User: The target is an HPF/RaiA family ribosome-associated protein from Planctomycetota, and the binder is a nanobody.
Target sequence: MRIQVFARNVTLAPSLAEFIERRLQFALGRFSSRVNEVMVRLDDLNGPRGGVDQQCRIDASVLPSAHKTAAGKGASIHAAVCQAADRIARAVRKDLTRRRTCRVRAGRRAGM
Starting nanobody, numbered sequentially along the chain: EVQLVESGGGLVQAGGSLRLSCVASGITIEDNGLAWYRQPPGNERDWVATIFSRLKAYADSVKGRFTVSRDNAKNTLYLQMNSLEPEDTATYYCWDYSHDIWGQGTLVTVSS

Here is the predicted structure of the unmutated complex.
């Protein structure tokens, strides 16, 4: 799984790079046969307003042709990354589950 | 002892390209976090790019123009710089996260 990060107003020190890589491996690693490329956009949207201004957007390429996107926000870049990672994992899992759904399993039988 | 030695800087006209090298000794760069920083004249060091495992990260100001890479056989980090602009003029440093070690720097001058 290849990860590209683009950062605006955020310094991506190697410690933050390690955090992002480990967090995305945790979130998406089980889908690695179908998710081979991930793009992360980091923004500090904080101006004079303050507050929850750190943003993370994640785009995952899901083979053969799907693209999933999710976003996260937080008071820290780590929090924004965690939120976005949870959301992209859910979106990818939902997409892959829909593709594999077998109608036979959907019908649980009463009194079985 | 960890040492980092940058090379490949020089004078180039706007729109030109350069490839910087950072040769590491005393560490194996394959799984270590390594980064490129630059210091414009009279300014602070700014983050440019980071490589960690399969993650590559870039400051938004260099997106699409700069590419970080490594050659594990040569224990060397590279920065390919294309479409250079006068604002890219700086001394470029490589940095090892684990040991907090900087190279001596290589000067890049971009003329208009």
């Amino acid at each position: 799984m290849r990860i590209q990060v683009f950062a605006r107003n955020v310094t991506l020190a190697p410690s933050l790079a390690e955090f992002i890589e480990r967090r995305l491996q945790f979130a998406l690693g089980r889908f690695s046969s179908r998710v081979n490329e991930v793009m992360v956009r980091l923004d500090d949207l904080n101006g004079p307003r303050g507050g929850v201004d750190q943003q993370c957007r994640i785009d995952a390429s899901v083979l053969p042709s799907a693209h999933k996107t999710a976003a996260g926000k937080g008071a820290s870049i780590h929090a924004a990354v965690c939120q976005a990672a949870d959301r992209i994992a859910r979106a990818v899992r939902k997409d892959l589950t829909r593709r594999r759904t077998c109608r036979v399993r959907a019908g649980r039988r009463a009194g079985m | 002892e960890v040492q980092l030695v940058e090379s490949g800087g020089g004078l180039v006209q706007a729109g030109g390209s350069l490839r910087l090298s950072c040769v590491a000794s005393g560490i194996t760069i394959e799984d270590n976090g390594l980064a490129w920083y630059r210091q414009p004249p009279g300014n602070e060091r700014d983050w440019v790019a980071t490589i960690f495992s399969r993650l590559k990260a870039y400051a938004d100001s260099v997106k699409g123009r700069f590419t970080v890479s490594r050659d594990n056989a040569k224990n060397t980090l590279y920065l390919q710089m294309n479409s250079l602009e006068p604002e890219d003029t700086a001394t470029y440093y490589c940095w090892d996260y684990s040991h907090d070690i900087w190279g001596q720097g290589t000067l890049v001058t971009v003329s208009s």
Structures and binding changes alike are computer predictions here, and no measurement has confirmed them. The first edit is R54G, in CDR2 of the nanobody. It swaps a long, positively charged side chain for a bare hydrogen. How does it fare?

Advisor: R54G is a poorer predicted binder than the starting design, so the start remains the parent. In the parent, R54 forms a backbone-to-backbone hydrogen bond with the target's I3, which lies in a strand. G54 keeps that bond, since it doesn't depend on the side chain. The modelled contacts therefore don't account for the drop. Glycine does make a chain more flexible, so a looser CDR2 is one possible reason, but only an inference.

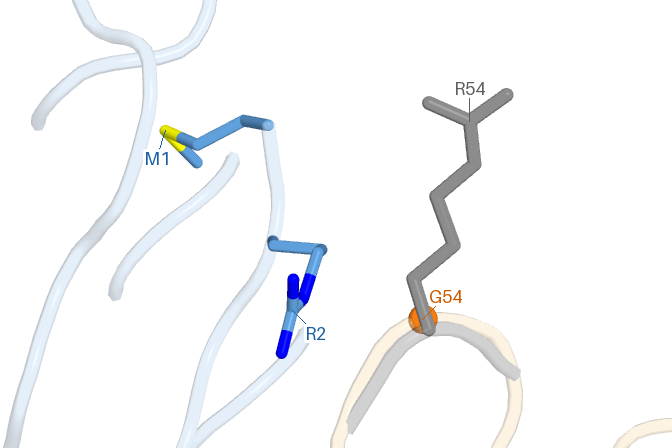
R54G in close-up, with the old side chain in gray, the new one in orange and the target's M1 and R2 in blue. In every panel, a dashed line is a polar contact in that particular model; only those that persist from model to model count as bonds in the text.

User: Next is G33A, in CDR1, made on that same starting design. It adds a single methyl group. What happens?

Advisor: Predicted affinity is much lower, and the parent stays as it was. G33 sits at the margin of the interface, with only marginal contact to the target's P14, at the start of a helix. With A33 the model no longer gives a binding arrangement that can be trusted, so there are no new contacts to compare. Even a methyl group takes up space, and crowding near P14 may be the problem, though the prediction doesn't show that directly.

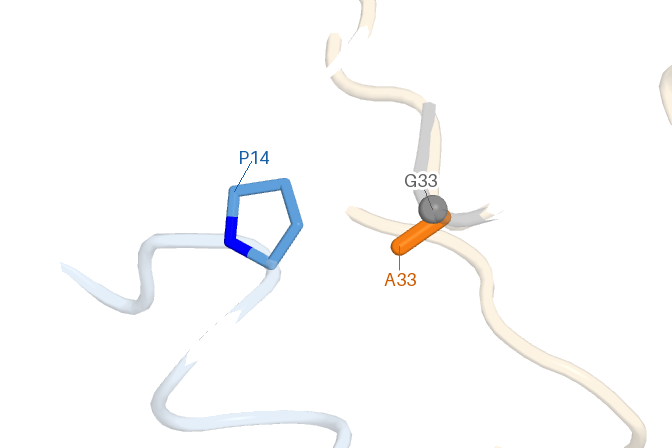
G33A laid onto the earlier design's pose, with the target's P14.

User: Now L55A, in CDR2, again on the starting design. A branched, greasy side chain is cut back to a methyl. What is the effect?

Advisor: This mutant is predicted to bind far more weakly, so it isn't carried forward. L55 reaches into a largely greasy pocket on the target, touching I3 and V5 from the strand and A17, I20 and E21 from the helix. With A55 the predicted complex loses its reliable placement altogether. The likely reason is that alanine is too small to fill the space leucine occupies between strand and helix.

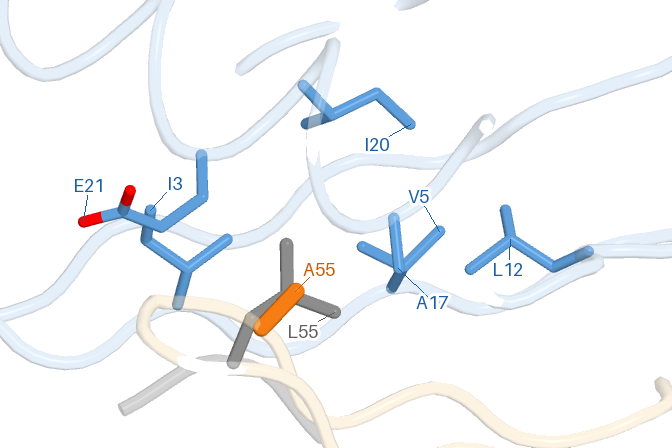
L55A laid onto the earlier design's pose, with the target's I3, V5, L12, A17, I20 and E21.

User: The next edit is K56T, the neighbouring CDR2 position, still on the starting design. It trades a long positive side chain for a short, neutral, polar one. Better or worse?

Advisor: Better: predicted affinity is higher, and K56T becomes the new parent. K56 pairs with the target strand through backbone hydrogen bonds to I3 and V5, and T56 keeps both. Two contacts appear nearby: the nanobody's S53 now rests against the target's E21, and the side chain of R54 hydrogen-bonds to the backbone of the target's M1. One plausible reason is charge, since the target's R2 is close by and a lysine here would add a second positive group.

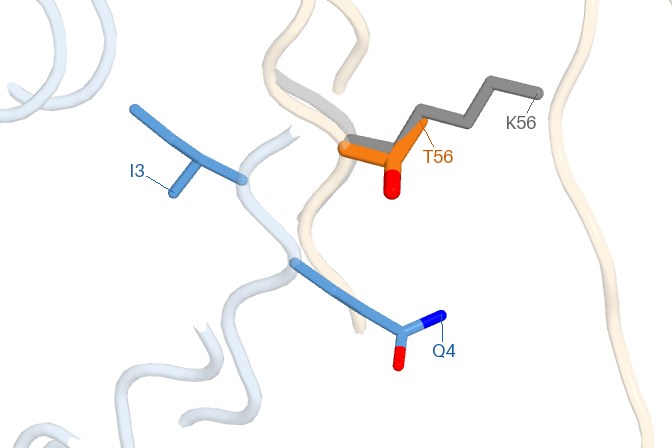
K56T in close-up, with the target's I3 and Q4.

User: With T56 in place, the edit is L55Y. It replaces leucine with a larger aromatic side chain carrying a hydroxyl. How does the mutant compare with the parent?

Advisor: It is a much poorer predicted binder, and the T56 design remains the parent. L55 still fills the pocket formed by the target's I3, V5, A17, I20 and E21. Once Y55 replaces it, the model can't settle on a dependable arrangement. Tyrosine is bulkier than leucine and more polar at its tip, so it probably doesn't fit this pocket. Together with L55A, this suggests that both too little and too much side chain are costly here.

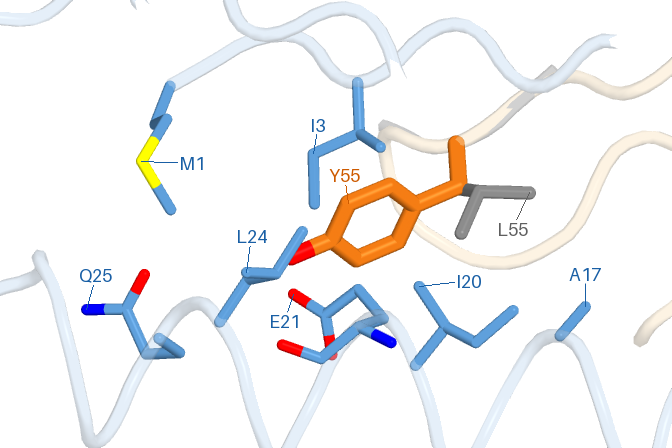
L55Y laid onto the earlier design's pose, with the target's M1, I3, A17, I20, E21, L24 and Q25.

User: Back to position 56, where T56Y puts a large aromatic ring in place of the small threonine. What does the prediction say?

Advisor: T56Y is predicted to bind more tightly, and it replaces the T56 design as the parent. The backbone hydrogen bonds to the target's I3 and V5 persist, and the Y56 side chain now lies against the target's R2, which T56 doesn't touch. Two contacts are lost in exchange: S53 against E21, and R54 to the backbone of M1. An aromatic ring can interact favorably with a positively charged arginine, which may outweigh those losses.

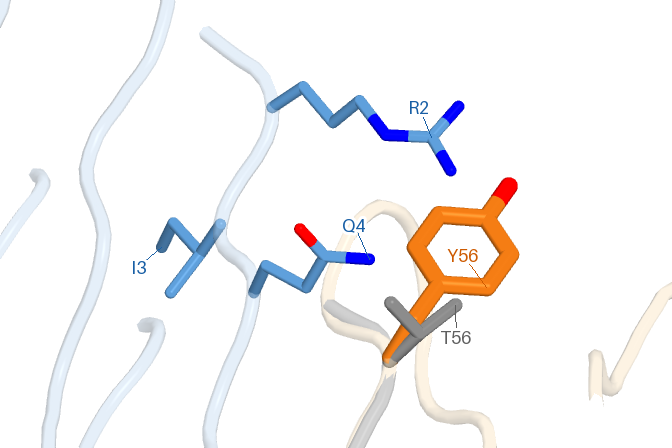
T56Y in close-up, with the target's R2, I3 and Q4.

User: On the Y56 parent, the edit is F52Y, also in CDR2. It adds one hydroxyl to an aromatic ring. Does it matter?

Advisor: Hardly: predicted affinity is about the same, and the parent is kept. F52 lies against the target's helix at A17, E18 and E21. Y52 holds all three contacts and gains a hydrogen bond to E18. That extra bond brings no clear predicted benefit, perhaps because the hydroxyl and the glutamate must each give up water to form it.

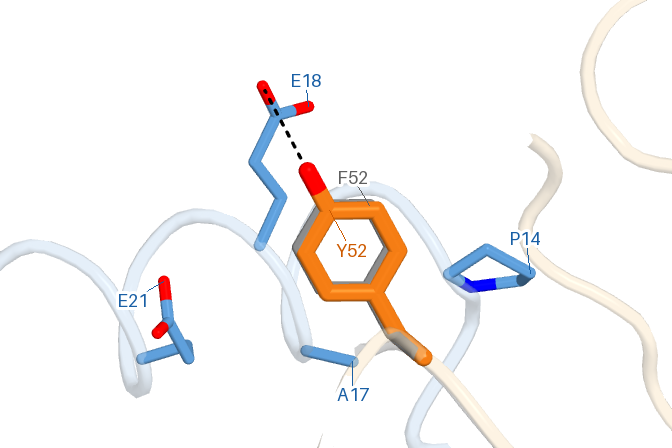
F52Y in close-up, with the target's P14, A17, E18 and E21.

User: Then Y58L, at the end of CDR2, on the same parent. An aromatic side chain becomes a smaller aliphatic one. What is the outcome?

Advisor: There is no clear change in predicted binding, so Y58 stays. Y58 pairs with the target strand through backbone hydrogen bonds to V5 and A7, while its side chain covers F6. L58 does all of this too. Nearby, T50 gains contact with the target's L12, and the backbone of Y56 gains a hydrogen bond to Q4. Leucine is greasy enough to cover F6, which may be why the aromatic ring can be spared.

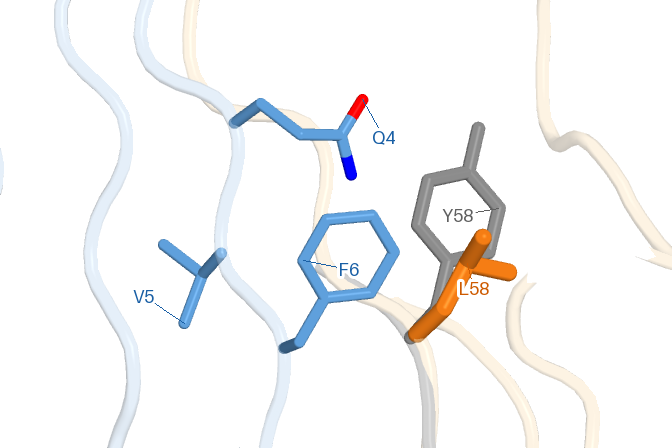
Y58L in close-up, with the target's Q4, V5 and F6.

User: The next edit is Y56M, which exchanges the parent's aromatic ring for a flexible, greasy chain. How does that go?

Advisor: The mutant is a poorer predicted binder, and Y56 is retained. M56 preserves the backbone hydrogen bonds to the target's I3 and V5 but loses the side-chain contact with R2. Methionine is long enough to reach across a surface, yet it has no aromatic ring to set against the arginine's charge, which is a reasonable explanation for the drop.

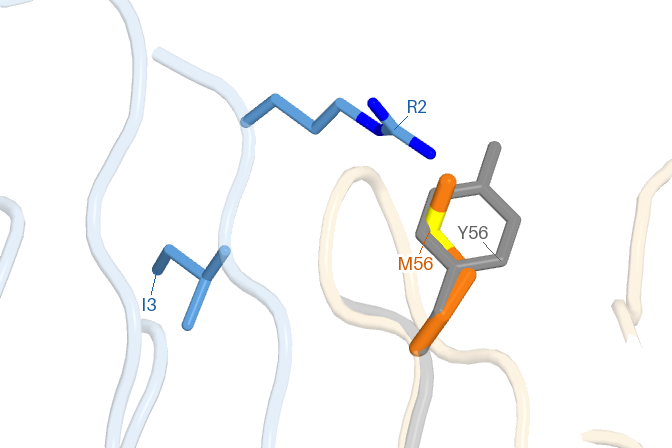
Y56M in close-up, with the target's R2 and I3.

User: Now CDR3: Y97Q, on the Y56 parent. It replaces an aromatic side chain with a shorter, polar amide. What follows?

Advisor: Predicted affinity is much higher, and Y97Q becomes the new parent. Y97 rests on the target's P14 and S15, where the loop runs into the helix. Q97 still touches P14, and its side chain hydrogen-bonds to S15 twice over, to the backbone and to the side chain. S53 also regains its contact with E21. An amide can both donate and accept hydrogen bonds, so it probably suits this polar spot better than a mostly greasy ring.

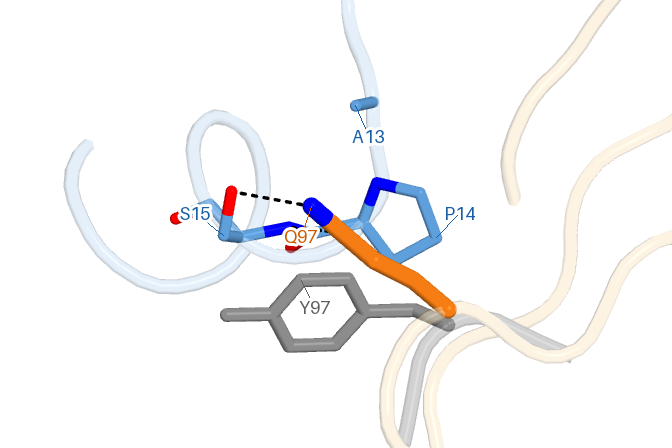
Y97Q in close-up, with the target's A13, P14 and S15.

User: With Y56 and Q97 both in place, the edit is L34G, in CDR1. It removes a whole greasy side chain. What changes?

Advisor: Very little: predicted binding is about the same, and the parent stands. L34 has only a glancing contact with the target's P14, and G34 is no different. Y37 picks up contact with the target's T11, while F52 loses its contact with E21. The side chain at 34 seems to contribute little to the interface, so little is lost with it.

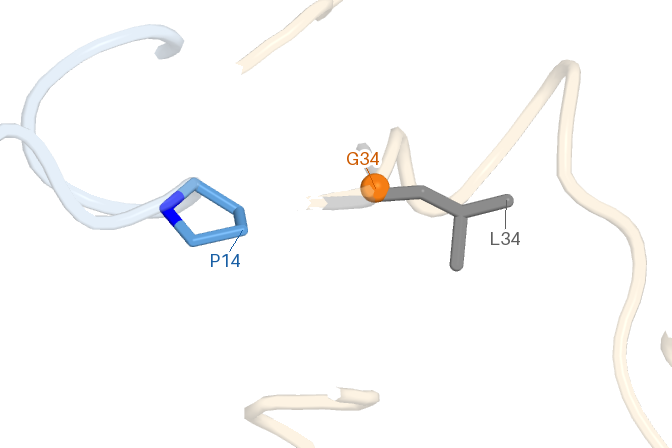
L34G in close-up, with the target's P14.

User: Position 58 again, now on the Q97 parent: Y58V, a smaller, branched aliphatic side chain. Where does it land?

Advisor: Level with the parent in predicted affinity, so Y58 is kept. V58 maintains the backbone hydrogen bonds to the target's V5 and A7 and still covers F6. As with Y58L, T50 gains contact with L12 and the backbone of Y56 gains a hydrogen bond to Q4. Covering F6 seems to need a greasy surface rather than a particular shape.

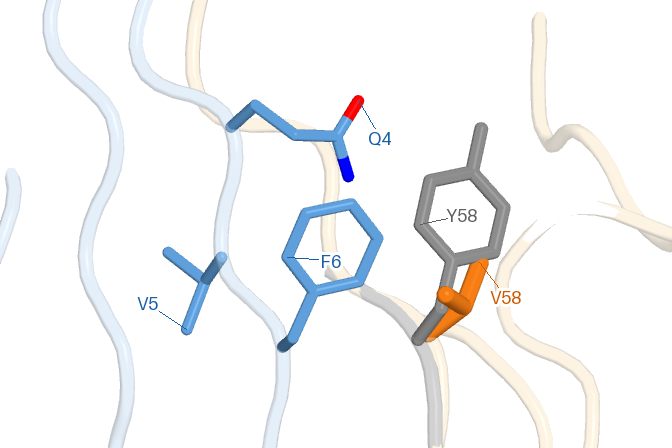
Y58V in close-up, with the target's Q4, V5 and F6.

User: G33A returns, this time on the parent with Y56 and Q97. How does the same methyl group fare in this setting?

Advisor: It makes no clear difference to predicted binding, and G33 stays. This time the model does place the complex with confidence: A33 rests on the target's P14 and E18, while T50 loses its contact with P14. That trade may explain the even result. The earlier G33A, on the starting design, was far worse. Two edits separate the backgrounds, so the change can't be assigned to either one.

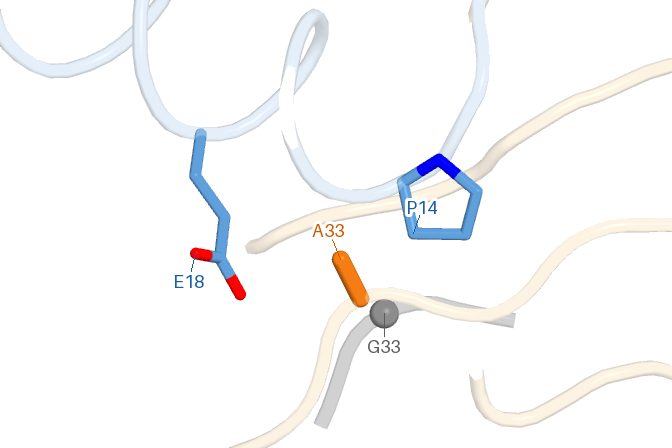
G33A in close-up on the later parent, with the target's P14 and E18.

User: Next, L55S puts a small, polar side chain in the greasy pocket. What is predicted?

Advisor: Weaker binding, so L55 is kept. S55 gives up the contacts with the target's I3, V5, A17 and I20. In return, the region turns to E21: S55 hydrogen-bonds to it through both backbone and side chain, S53 through its side chain, and R54 through its backbone. These new bonds evidently don't make up the difference in the prediction, probably because serine leaves greasy target surface uncovered.

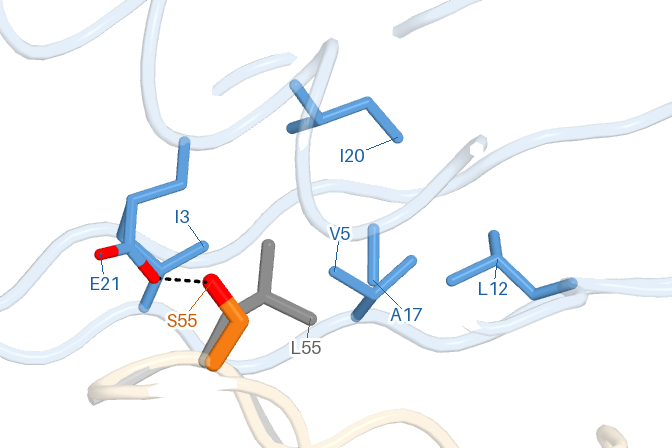
L55S in close-up, with the target's I3, V5, L12, A17, I20 and E21.

User: The edit now is A57Y, in CDR2, where a methyl gives way to a large aromatic side chain. Does the interface accommodate it?

Advisor: Apparently not: the mutant is predicted to bind far more weakly, and A57 remains. A57 fits closely against the target's V5 and L12. With Y57 no trustworthy arrangement emerges, so its contacts can't be read. The simplest inference is that a ring is too bulky for a place where a methyl already touches the target.

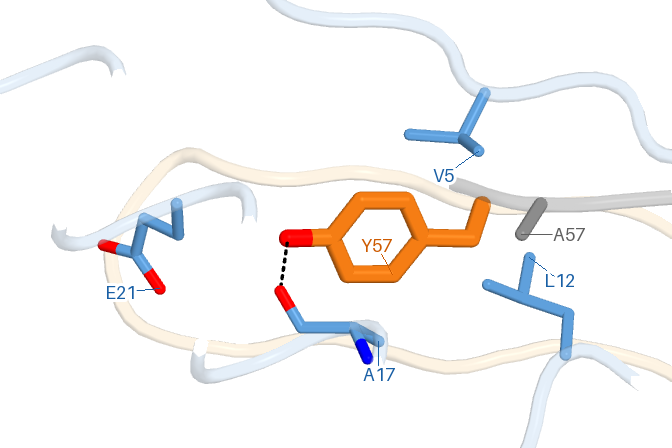
A57Y laid against the target's V5, L12, A17 and E21.

User: And Y56F, which strips the hydroxyl from the parent's ring at position 56?

Advisor: Predicted affinity is about the same, and Y56 is kept. F56 still lies against the target's R2 and keeps the backbone hydrogen bonds to I3 and V5. The hydroxyl appears dispensable, which fits the idea that the ring itself does the work.

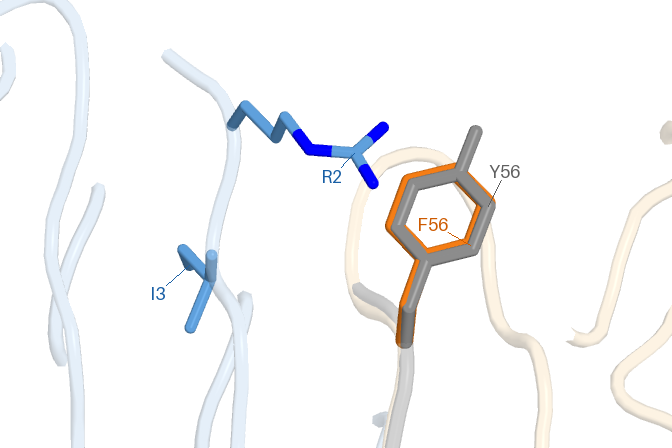
Y56F in close-up, with the target's R2 and I3.

User: Which design stands at the end, and what does this target want from a binder?

Advisor: The best design is the start with K56Y and Y97Q, and its predicted affinity is much higher than the start's.
Final nanobody: EVQLVESGGGLVQAGGSLRLSCVASGITIEDNGLAWYRQPPGNERDWVATIFSRLYAYADSVKGRFTVSRDNAKNTLYLQMNSLEPEDTATYYCWDQSHDIWGQGTLVTVSS

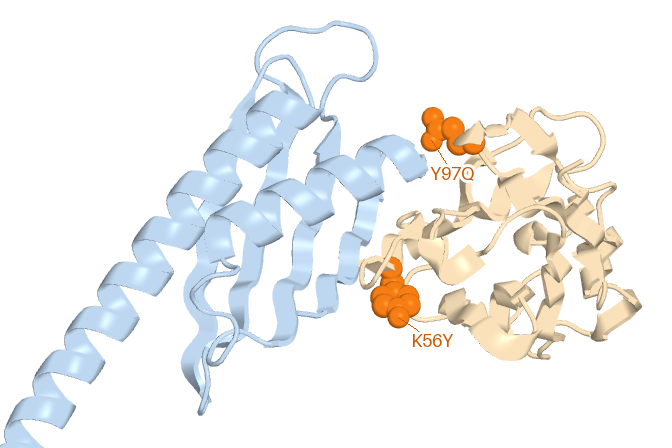
The whole final complex, with the target in pale blue, the nanobody in pale orange and the side chains that differ from the start as orange spheres.

The predictions favor a CDR2 that pairs with the target's strand through its backbone, at I3, V5 and A7, while its side chains reach the strand and the neighbouring helix. Position 55 wants a greasy side chain of leucine's size: alanine, serine and tyrosine all do worse. Position 57 wants to stay small, as a tyrosine there is predicted to be very costly.

Position 56 favors an aromatic ring against R2. Tyrosine and phenylalanine are equivalent, methionine falls behind tyrosine, and lysine is best avoided. At 58, tyrosine, leucine and valine all serve to cover F6, and at 52 either phenylalanine or tyrosine suits the helix. R54 is better kept than cut to glycine, though the contacts don't show why.

In CDR3, position 97 favors a glutamine that can hydrogen-bond to S15 while touching P14. CDR1 matters less directly: L34 can be trimmed without clear loss, and the tolerance for alanine at 33 depends on the rest of the design. W47 and W95 also make greasy contacts, with A7, T11 and L12 and with P14 respectively, but neither was varied, so their importance remains untested.